Substitutions at the interface between a nanobody and a Flavobacterium Hpt domain

The starting design is a 125-residue nanobody that lies against helices and adjoining loops of an Hpt domain-containing protein from Flavobacterium, using its framework as well as all three CDRs. Every structure and every change in binding described here is a computed prediction, and none has been measured.

Target sequence: MEEPNFTYLNSLTAGDKAFEEKILKIIITEFPEEKNLYLNNIILNKLDQAANNVHKIKHKISLLGLEQSYGLASQHELNLINDNSILHEDFTEILNTINRFLKEL

Starting nanobody: EVQLVESGGGLVEAGGSLRLSCVASGLTFSNYVLAWFRQVPGQEREFVSHIDRREGGTYYADSVKGRFTISRDNAKNAMYLQMNELKPDDTAVYYCAAVLLRPPSYSPGSPNNFWGQGTQVTVSS

Here is the predicted structure of the unmutated complex.
């Protein structure tokens, strides 16, 4: 089971803890609104806008070391562009996992 | 004919509780992702809560998290929203929504989301 972690973020920042904390603070600040916009757009059937939301969220997925989830998010984004929301529930499971992780920091 | 009918709205003092219900006919809720939205006149509909078909898939807007609880009862073809610690800012028309996730073969233009008529919730200070 894939879990959020800081391995990629540590590598990206070359161990600079101040830089790591800055990036993490951006994730904590932006993720809740990006999640809410995504959920809103899916229910309103604005799938092109939902794809844009997925696009932004998947970069945070990558920063949190979730390589398999990034692949799923990328496929979900492509599906949404093609009017296909079949991966929605798989994607919201990723969102829930991230939300729990960020809440416990 | 598909109908989603909300009930349970009303006037309540701040700090109080209400339980909204949404009952469907003409569709089977177990096949749908379900949601509550709310709308204040002159504003766009605002996401409140969403429940997936999969077990444990509940989600909330930050403004209601910890105070509202969404649930579904597929046997009764119903969805519920328990609203606790109500605030004047919660005053709105609350809408039930059911969304069918689109597979690749789904016909363009076919309805994949359905809405109820809304139920008024008014929270006095």
């Amino acid at each position: 089971m894939e879990e959020p972690n800081f391995t990629y973020l540590n590598s990206l920042t070359a161990g600079d803890k101040a830089f790591e904390e800055k990036i993490l603070k951006i994730i904590i600040t932006e993720f809740p609104e990006e999640k809410n916009l995504y959920l809103n757009n899916i229910i309103l059937n604005k799938l092109d806008q939902a794809a844009n939301n997925v696009h932004k969220i998947k970069h945070k997925i990558s920063l949190l070391g979730l390589e398999q989830s990034y692949g799923l998010a990328s496929q979900h984004e492509l599906n949404l562009i093609n009017d296909n929301s079949i991966l929605h529930e798989d994607f919201t499971e990723i969102l829930n996992t991230i939300n729990r992780f960020l809440k416990e920091l | 004919e598909v109908q989603l009918v909300e009930s349970g709205g009303g006037l309540v003092e701040a700090g109080g509780s209400l339980r909204l219900s949404c009952v469907a006919s003409g569709l089977t809720f177990s096949n749908y992702v379900l949601a509550w939205f709310r709308q204040v006149p002159g504003q766009e509909r605002e996401f409140v809560s969403h429940i997936d078909r999969r077990e444990g898939g509940t989600y909330y807007a930050d403004s209601v998290k910890g105070r509202f609880t969404i649930s579904r009862d597929n046997a009764k073809n119903a969805m519920y929203l328990q609203m606790n610690e109500l605030k004047p800012d919660d005053t709105a028309v609350y809408y039930c929504a059911a969304v069918l996730l689109r597979p690749p073969s789904y016909s363009p233009g076919s309805p994949n989301n359905f809405w109820g008529q809304g139920t008024q919730v008014t929270v006095s200070s």

Numbering is sequential along each chain and follows no antibody scheme. The nanobody's Ala35, Phe37, Phe47, Val99 and Trp115 cover a largely hydrophobic target patch made of Leu39, Asn40, Ile43 and Leu44. CDR2 faces the helix carrying target Glu89, Asp90 and Thr92, while CDR3 runs along the loop around target Ser85.

Trial 1 is D52I in CDR2. The binder's Asp52 hydrogen bonds to target His88 and Thr92 and lies against Glu89, which shares its negative charge. The substitution is predicted to strengthen binding, and this design becomes the parent, the best so far and the base for further changes. Ile52 rests on target Glu89, as binder Val33 now does. The aspartate's hydrogen bonds are gone, along with binder Arg54's salt bridge to Glu89 and a hydrogen bond from binder Tyr59 to Thr92. Relief of charge repulsion and added nonpolar contact probably outweigh those losses.

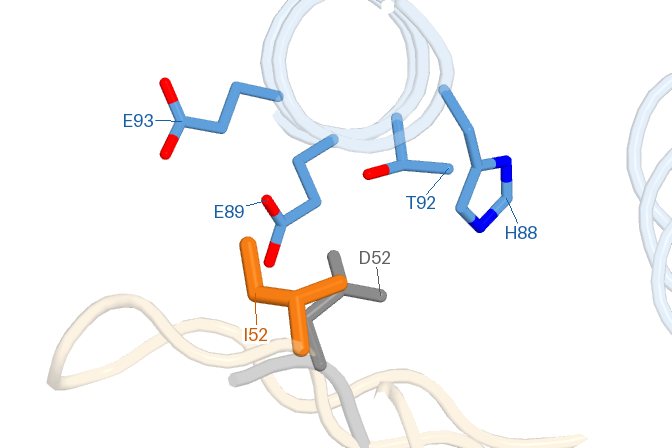
D52I, with the old side chain in gray, the new one in orange, and target His88, Glu89, Thr92 and Glu93 in blue. Only one of the repeated predictions is pictured each time, with dashes for its possible hydrogen bonds; the text goes by what most predictions agree on, which may be fewer bonds.

Trial 2 is Y59V, also in CDR2. Tyr59 lies against target Thr92 and Asn96 and hydrogen bonds to the Thr92 backbone. The variant is a better predicted binder and takes over as the parent. Val59 contacts target Lys35 and Leu39 instead. Nearby, binder His50 meets target Leu39, binder Ile52 reaches target Thr92, and binder Thr58 gains a backbone hydrogen bond to target Asn96. A smaller side chain may let this whole stretch settle closer.

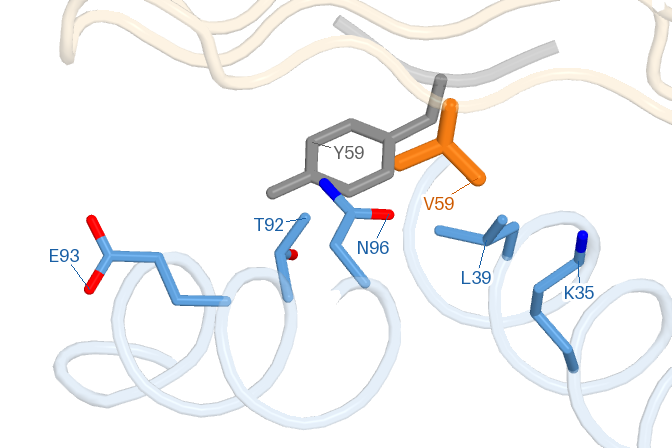
Y59V beside target Lys35, Leu39, Thr92 and Asn96.

Trial 3 combines I52L in CDR2 with P104A in CDR3. Ile52 touches target Glu89 and Thr92, and Pro104 sits against target Asn84. The pair is predicted to stabilize the complex, so both substitutions pass into the parent. Leu52 keeps the same partners, while Ala104 only grazes Asn84. Binder Phe47 picks up target Ile43, and binder His50 leaves target Leu39. Leucine's shape may fit better, or removing the proline may relax CDR3, but neither substitution can be credited separately.

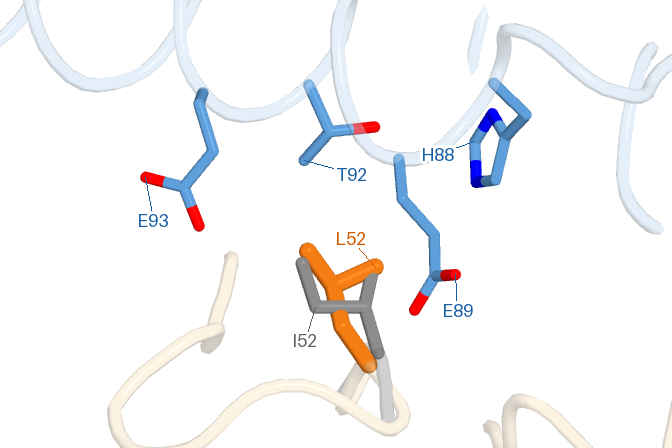
I52L with target His88, Glu89, Thr92 and Glu93.

Trial 4 is V59F, replacing the valine that contacts target Lys35 and Leu39. This is predicted to weaken binding, and the parent stays as it is. Phe59 reaches target Leu39, Thr92 and Asn96, much as the original tyrosine does. However, binder Leu52 loses Thr92, and binder Thr58 and Tyr60 lose their backbone hydrogen bonds to Asn96 and Lys35, respectively. With both aromatics faring worse than valine, a ring here seems to prop its neighbors away from the target.

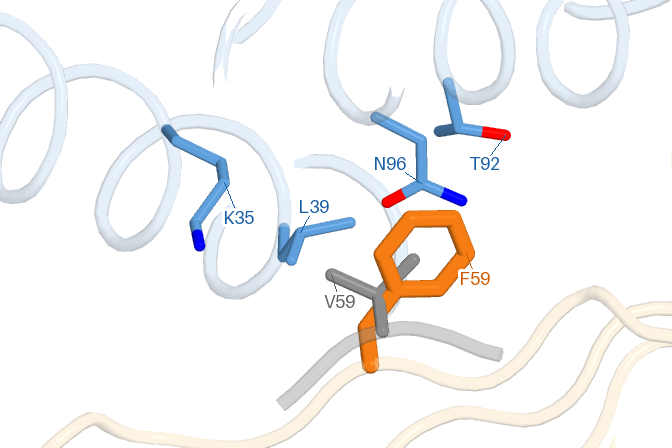
V59F among target Lys35, Leu39, Thr92 and Asn96.

Trial 5 is V33F in CDR1, where Val33 leans on target Glu89. It is predicted to be very damaging and is not kept. Phe33 finds no stable contact, and in CDR3, Val99 comes off target Ile43 and Leu101 off target Glu89. The ring probably cannot fit the valine's space and displaces the adjacent loop, so a bigger side chain ends up giving less contact.

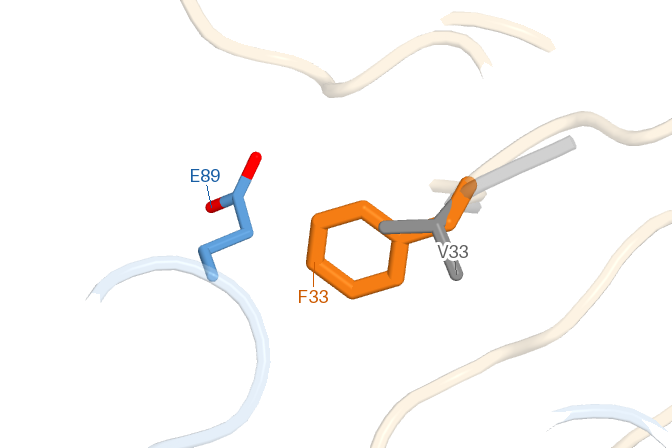
V33F and target Glu89.

Trial 6 makes two CDR3 substitutions, Y106D and N113L. Tyr106 has no persistent contact with the target, whereas Asn113 hydrogen bonds to the backbone of target Ile43. The result is a much poorer predicted binder, and neither is retained. Asp106 also stays out of contact. Leu113 touches target Leu44 but gives up the hydrogen bond, and binder Arg102 loses its backbone pairing with target Ile86. These lost bonds are a plausible cause, though this trial alone cannot divide the blame.

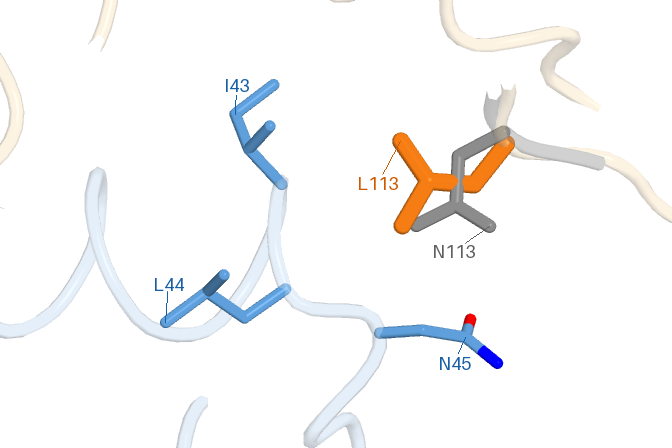
N113L next to target Ile43, Leu44 and Asn45.

Trial 7 pairs V33I in CDR1 with A97L at the base of CDR3. Val33 contacts target Glu89, and Ala97 just brushes target Ile43. Together they are predicted to destabilize the complex severely, leaving the parent unchanged. Ile33 holds on to Glu89 and Leu97 now presses on Ile43, but binder Ala35 and Phe47 both lose Ile43, and binder Tyr60 loses its backbone bond to target Lys35. The added bulk, from either or both, may crowd an interface that is already filled.

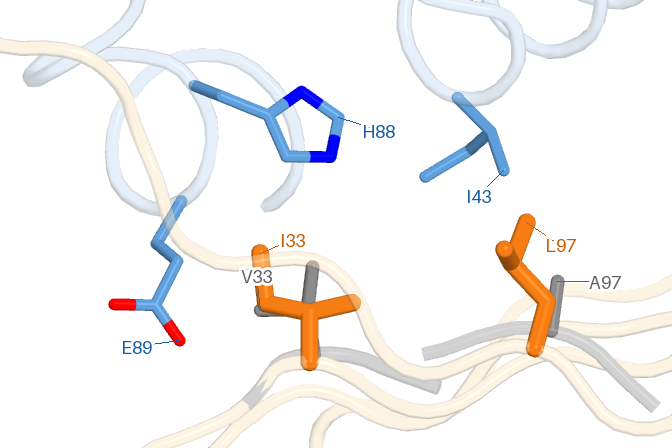
V33I and A97L with target Ile43, His88 and Glu89.

Trial 8 joins V59F to P103G in CDR3. Val59 sits on target Lys35 and Leu39, while Pro103 only skims target Asn84 and Ile86. The combination is predicted to weaken binding greatly and is dropped. Phe59 shifts to target Thr92 and Asn96, and Gly103 remains as peripheral as the proline. Binder Phe47 loses target Ile43 and its backbone bond to target Asn40, and binder Leu52 loses Thr92. Since this is worse than V59F alone, glycine may add a cost by making CDR3 more flexible.

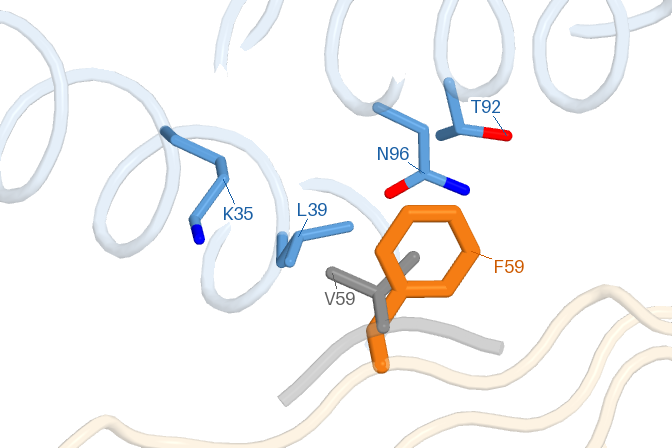
V59F facing target Lys35, Leu39, Thr92 and Asn96.

Trial 9 is N113L by itself, replacing the amide that bonds to the backbone of target Ile43. It is predicted to be highly damaging, so the parent keeps its asparagine. Leu113 again lies against target Leu44, and binder Val59 gains contact with target Thr92. N113L is thus sufficient for a large penalty without Y106D. The likely reason is that leucine cannot satisfy the backbone group that asparagine pairs with.

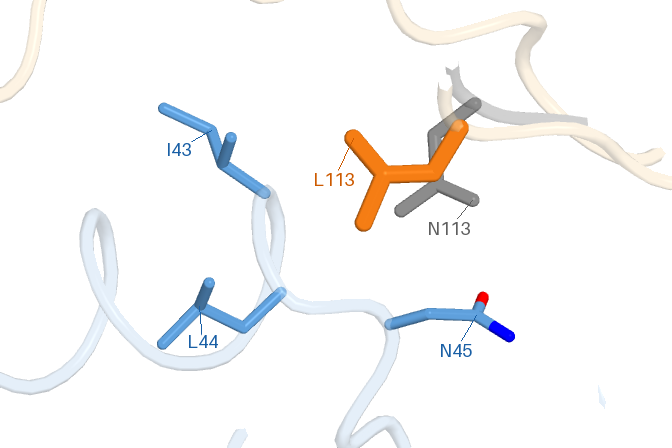
N113L alongside target Ile43, Leu44 and Asn45.

Trial 10 introduces L101F and N112M in CDR3. Leu101 nestles against target His88 and Glu89, and Asn112 hydrogen bonds to target Asn45. This variant is a far poorer predicted binder and is set aside. It has no reliable modelled pose, so its new contacts are unknown. Crowding by the ring and loss of the amide's hydrogen bond are both reasonable guesses.

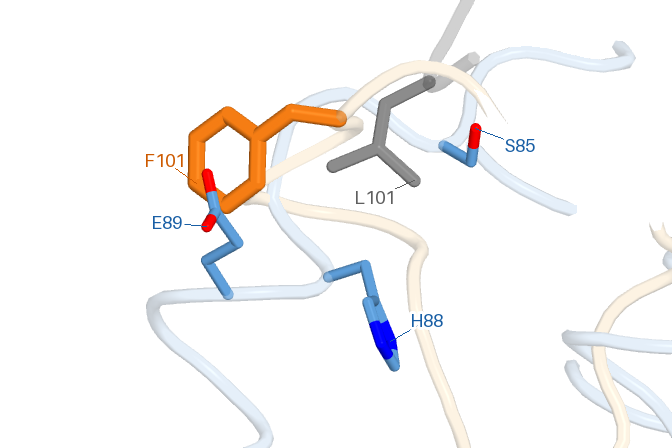
L101F laid onto the parent's pose, with target Ser85, His88 and Glu89.

Trial 11 is R102A in CDR3. Arg102 pairs backbone to backbone with target Ser85 and Ile86. The substitution is predicted to destabilize the complex strongly and is not carried forward. Ala102 makes only glancing contact with target Asn84, Ser85 and Ile86, although binder Val59 gains target Thr92. Alanine has the same backbone groups, yet the pairing disappears, which suggests that the arginine side chain helps hold the loop in position.

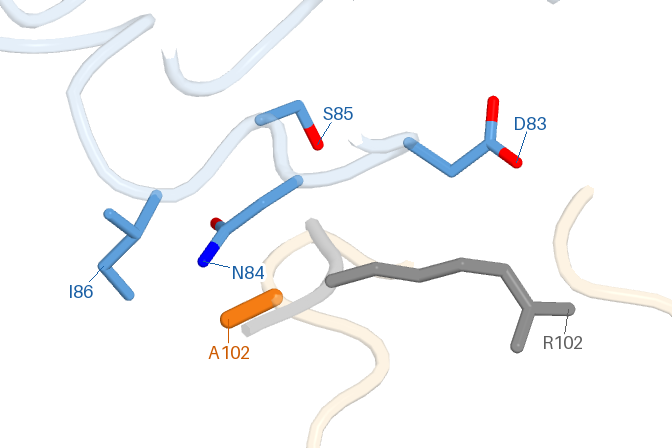
R102A by target Asp83, Asn84, Ser85 and Ile86.

Trial 12 is A35F in CDR1, where the methyl group of the binder's Ala35 meets target Ile43. It is predicted to weaken binding sharply, and the alanine stays. The variant cannot be placed on the target with confidence. Because several binder side chains already surround Ile43 in the parent, there is probably no room for a phenyl ring.

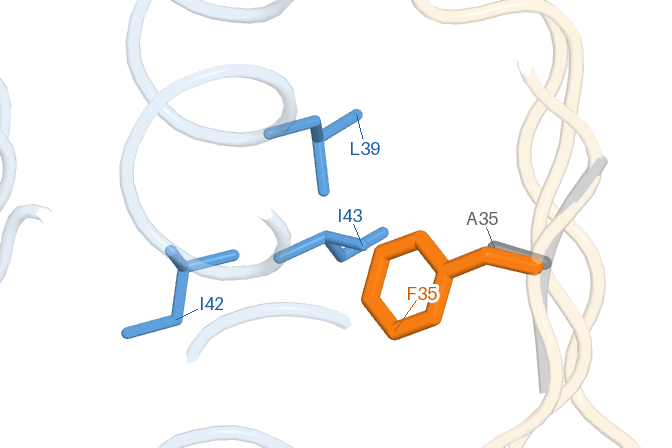
A35F superimposed on the parent's pose, with target Leu39, Ile42 and Ile43.

Trial 13 is N113Y, at the CDR3 asparagine that bonds to the backbone of target Ile43. The variant is a poorer predicted binder and is not adopted, though the penalty is smaller than with leucine. Tyr113 rests against target Asn45 without the backbone bond. That contact may compensate in part, but both replacements point to the value of asparagine's short, polar side chain.

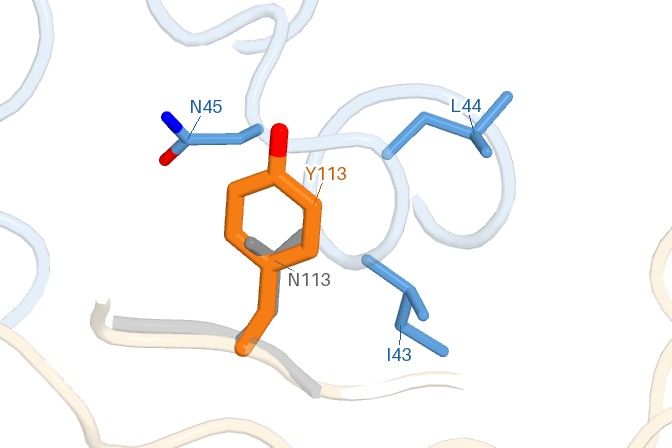
N113Y near target Ile43, Leu44 and Asn45.

Trial 14 combines L52R and R54Y in CDR2. Leu52 contacts target Glu89 and Thr92, and Arg54 lies along target Glu89 and Asp90, forming a salt bridge with the latter. The pair is predicted to be severely damaging, and the parent stands. No dependable pose emerges to explain why. Tyrosine cannot make the salt bridge, and arginine may be too long for position 52 despite the acidic surface nearby.

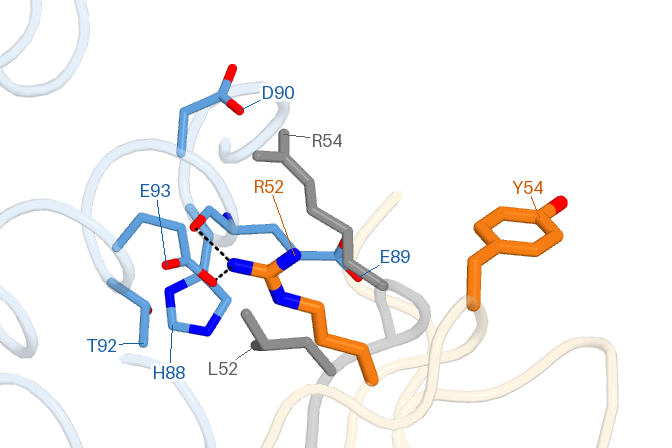
L52R and R54Y with target His88, Glu89, Asp90, Thr92 and Glu93.

Trial 15 is L52N, exchanging the leucine on target Glu89 and Thr92 for a polar residue of similar size. This is predicted to destabilize the complex greatly, so leucine remains. Asn52 still touches Glu89 and hydrogen bonds to Thr92, and binder Arg102 gains a hydrogen bond to target Asn45. The contacts alone do not explain the result. Perhaps stripping water from the amide costs more than its bond repays. As neutral asparagine also fares badly, the original aspartate's drawback may be polarity as well as charge.

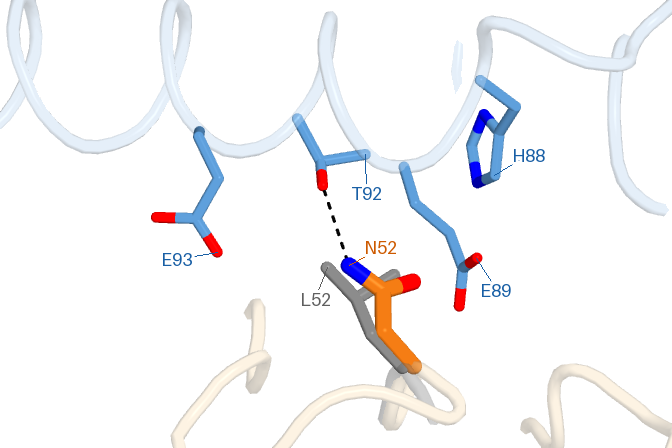
L52N beside target His88, Glu89, Thr92 and Glu93.

Trial 16 makes R54K in CDR2 and V99G in CDR3. Arg54 contacts target Glu89 and pairs with the charge of Asp90, while Val99 helps cover target Ile43. The variant is a much poorer predicted binder and is discarded. Its placement is too uncertain to read contacts from. Lysine keeps the charge but lacks arginine's broad bonding group, and glycine removes nonpolar surface while loosening the backbone, so either could be responsible.

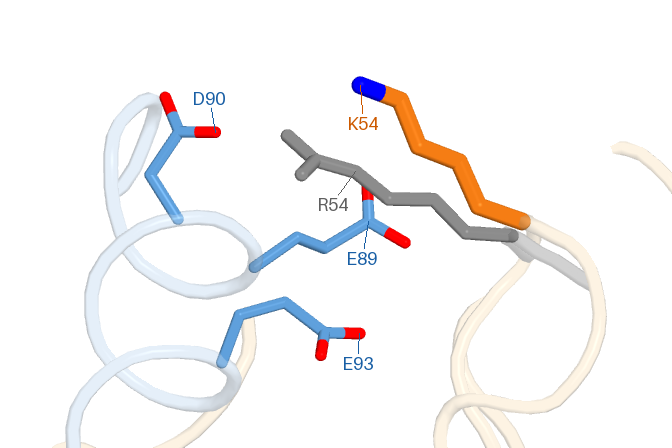
R54K overlaid on the parent's pose, with target Glu89, Asp90 and Glu93.

Trial 17 is V59D, placing an acid where valine touches target Lys35 and Leu39. It is predicted to weaken binding by a wide margin and is not kept. Asp59 forms a salt bridge with Lys35 but leaves Leu39, which binder His50 picks up, and binder Arg54 regains its bridge to target Glu89. Meanwhile binder Phe47 loses target Ile43, and binder Thr58 and Tyr60 lose their backbone bonds to the target. The new charge pairs apparently cannot replace that close fit.

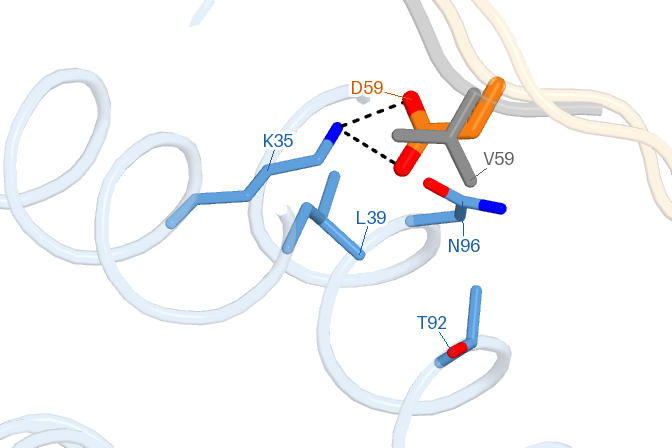
V59D with target Lys35, Leu39, Thr92 and Asn96.

The best design overall is the parent from trial 3. It carries D52L, Y59V and P104A relative to the start, is a far better predicted binder than the starting nanobody, and has a confidently modelled interface.

Final nanobody: EVQLVESGGGLVEAGGSLRLSCVASGLTFSNYVLAWFRQVPGQEREFVSHILRREGGTVYADSVKGRFTISRDNAKNAMYLQMNELKPDDTAVYYCAAVLLRPASYSPGSPNNFWGQGTQVTVSS

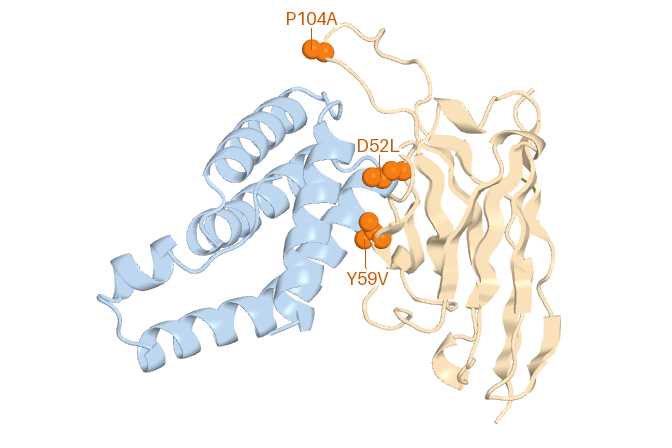
The whole final complex, with the target in pale blue, the binder in pale orange and the side chains that differ from the start as orange spheres.

For this target, the predictions favor a snug hydrophobic cover over its Leu39, Ile43 and Leu44, supplied by binder Ala35, Phe37, Phe47, Val99 and Trp115. In CDR2 they favor aliphatic side chains: leucine or isoleucine at 52 against target Glu89 and Thr92, and a compact valine at 59 against target Lys35 and Leu39. In CDR3 they favor Arg102 and Asn113, both bonded to the target's backbone. The best design also keeps binder Arg53 and Arg54 paired with target Glu89 and Asp90, binder Leu101 on target His88 and Glu89, and binder Asn112 on target Asn45, though no trial isolates their contributions.

The predictions disfavor aromatic rings at binder positions 33, 35 and 59, aspartate or asparagine at 52, aspartate at 59, and trimming Arg102 to alanine. They also argue against accepting a new contact or salt bridge here when it costs existing backbone hydrogen bonds or disturbs the fit around target Ile43.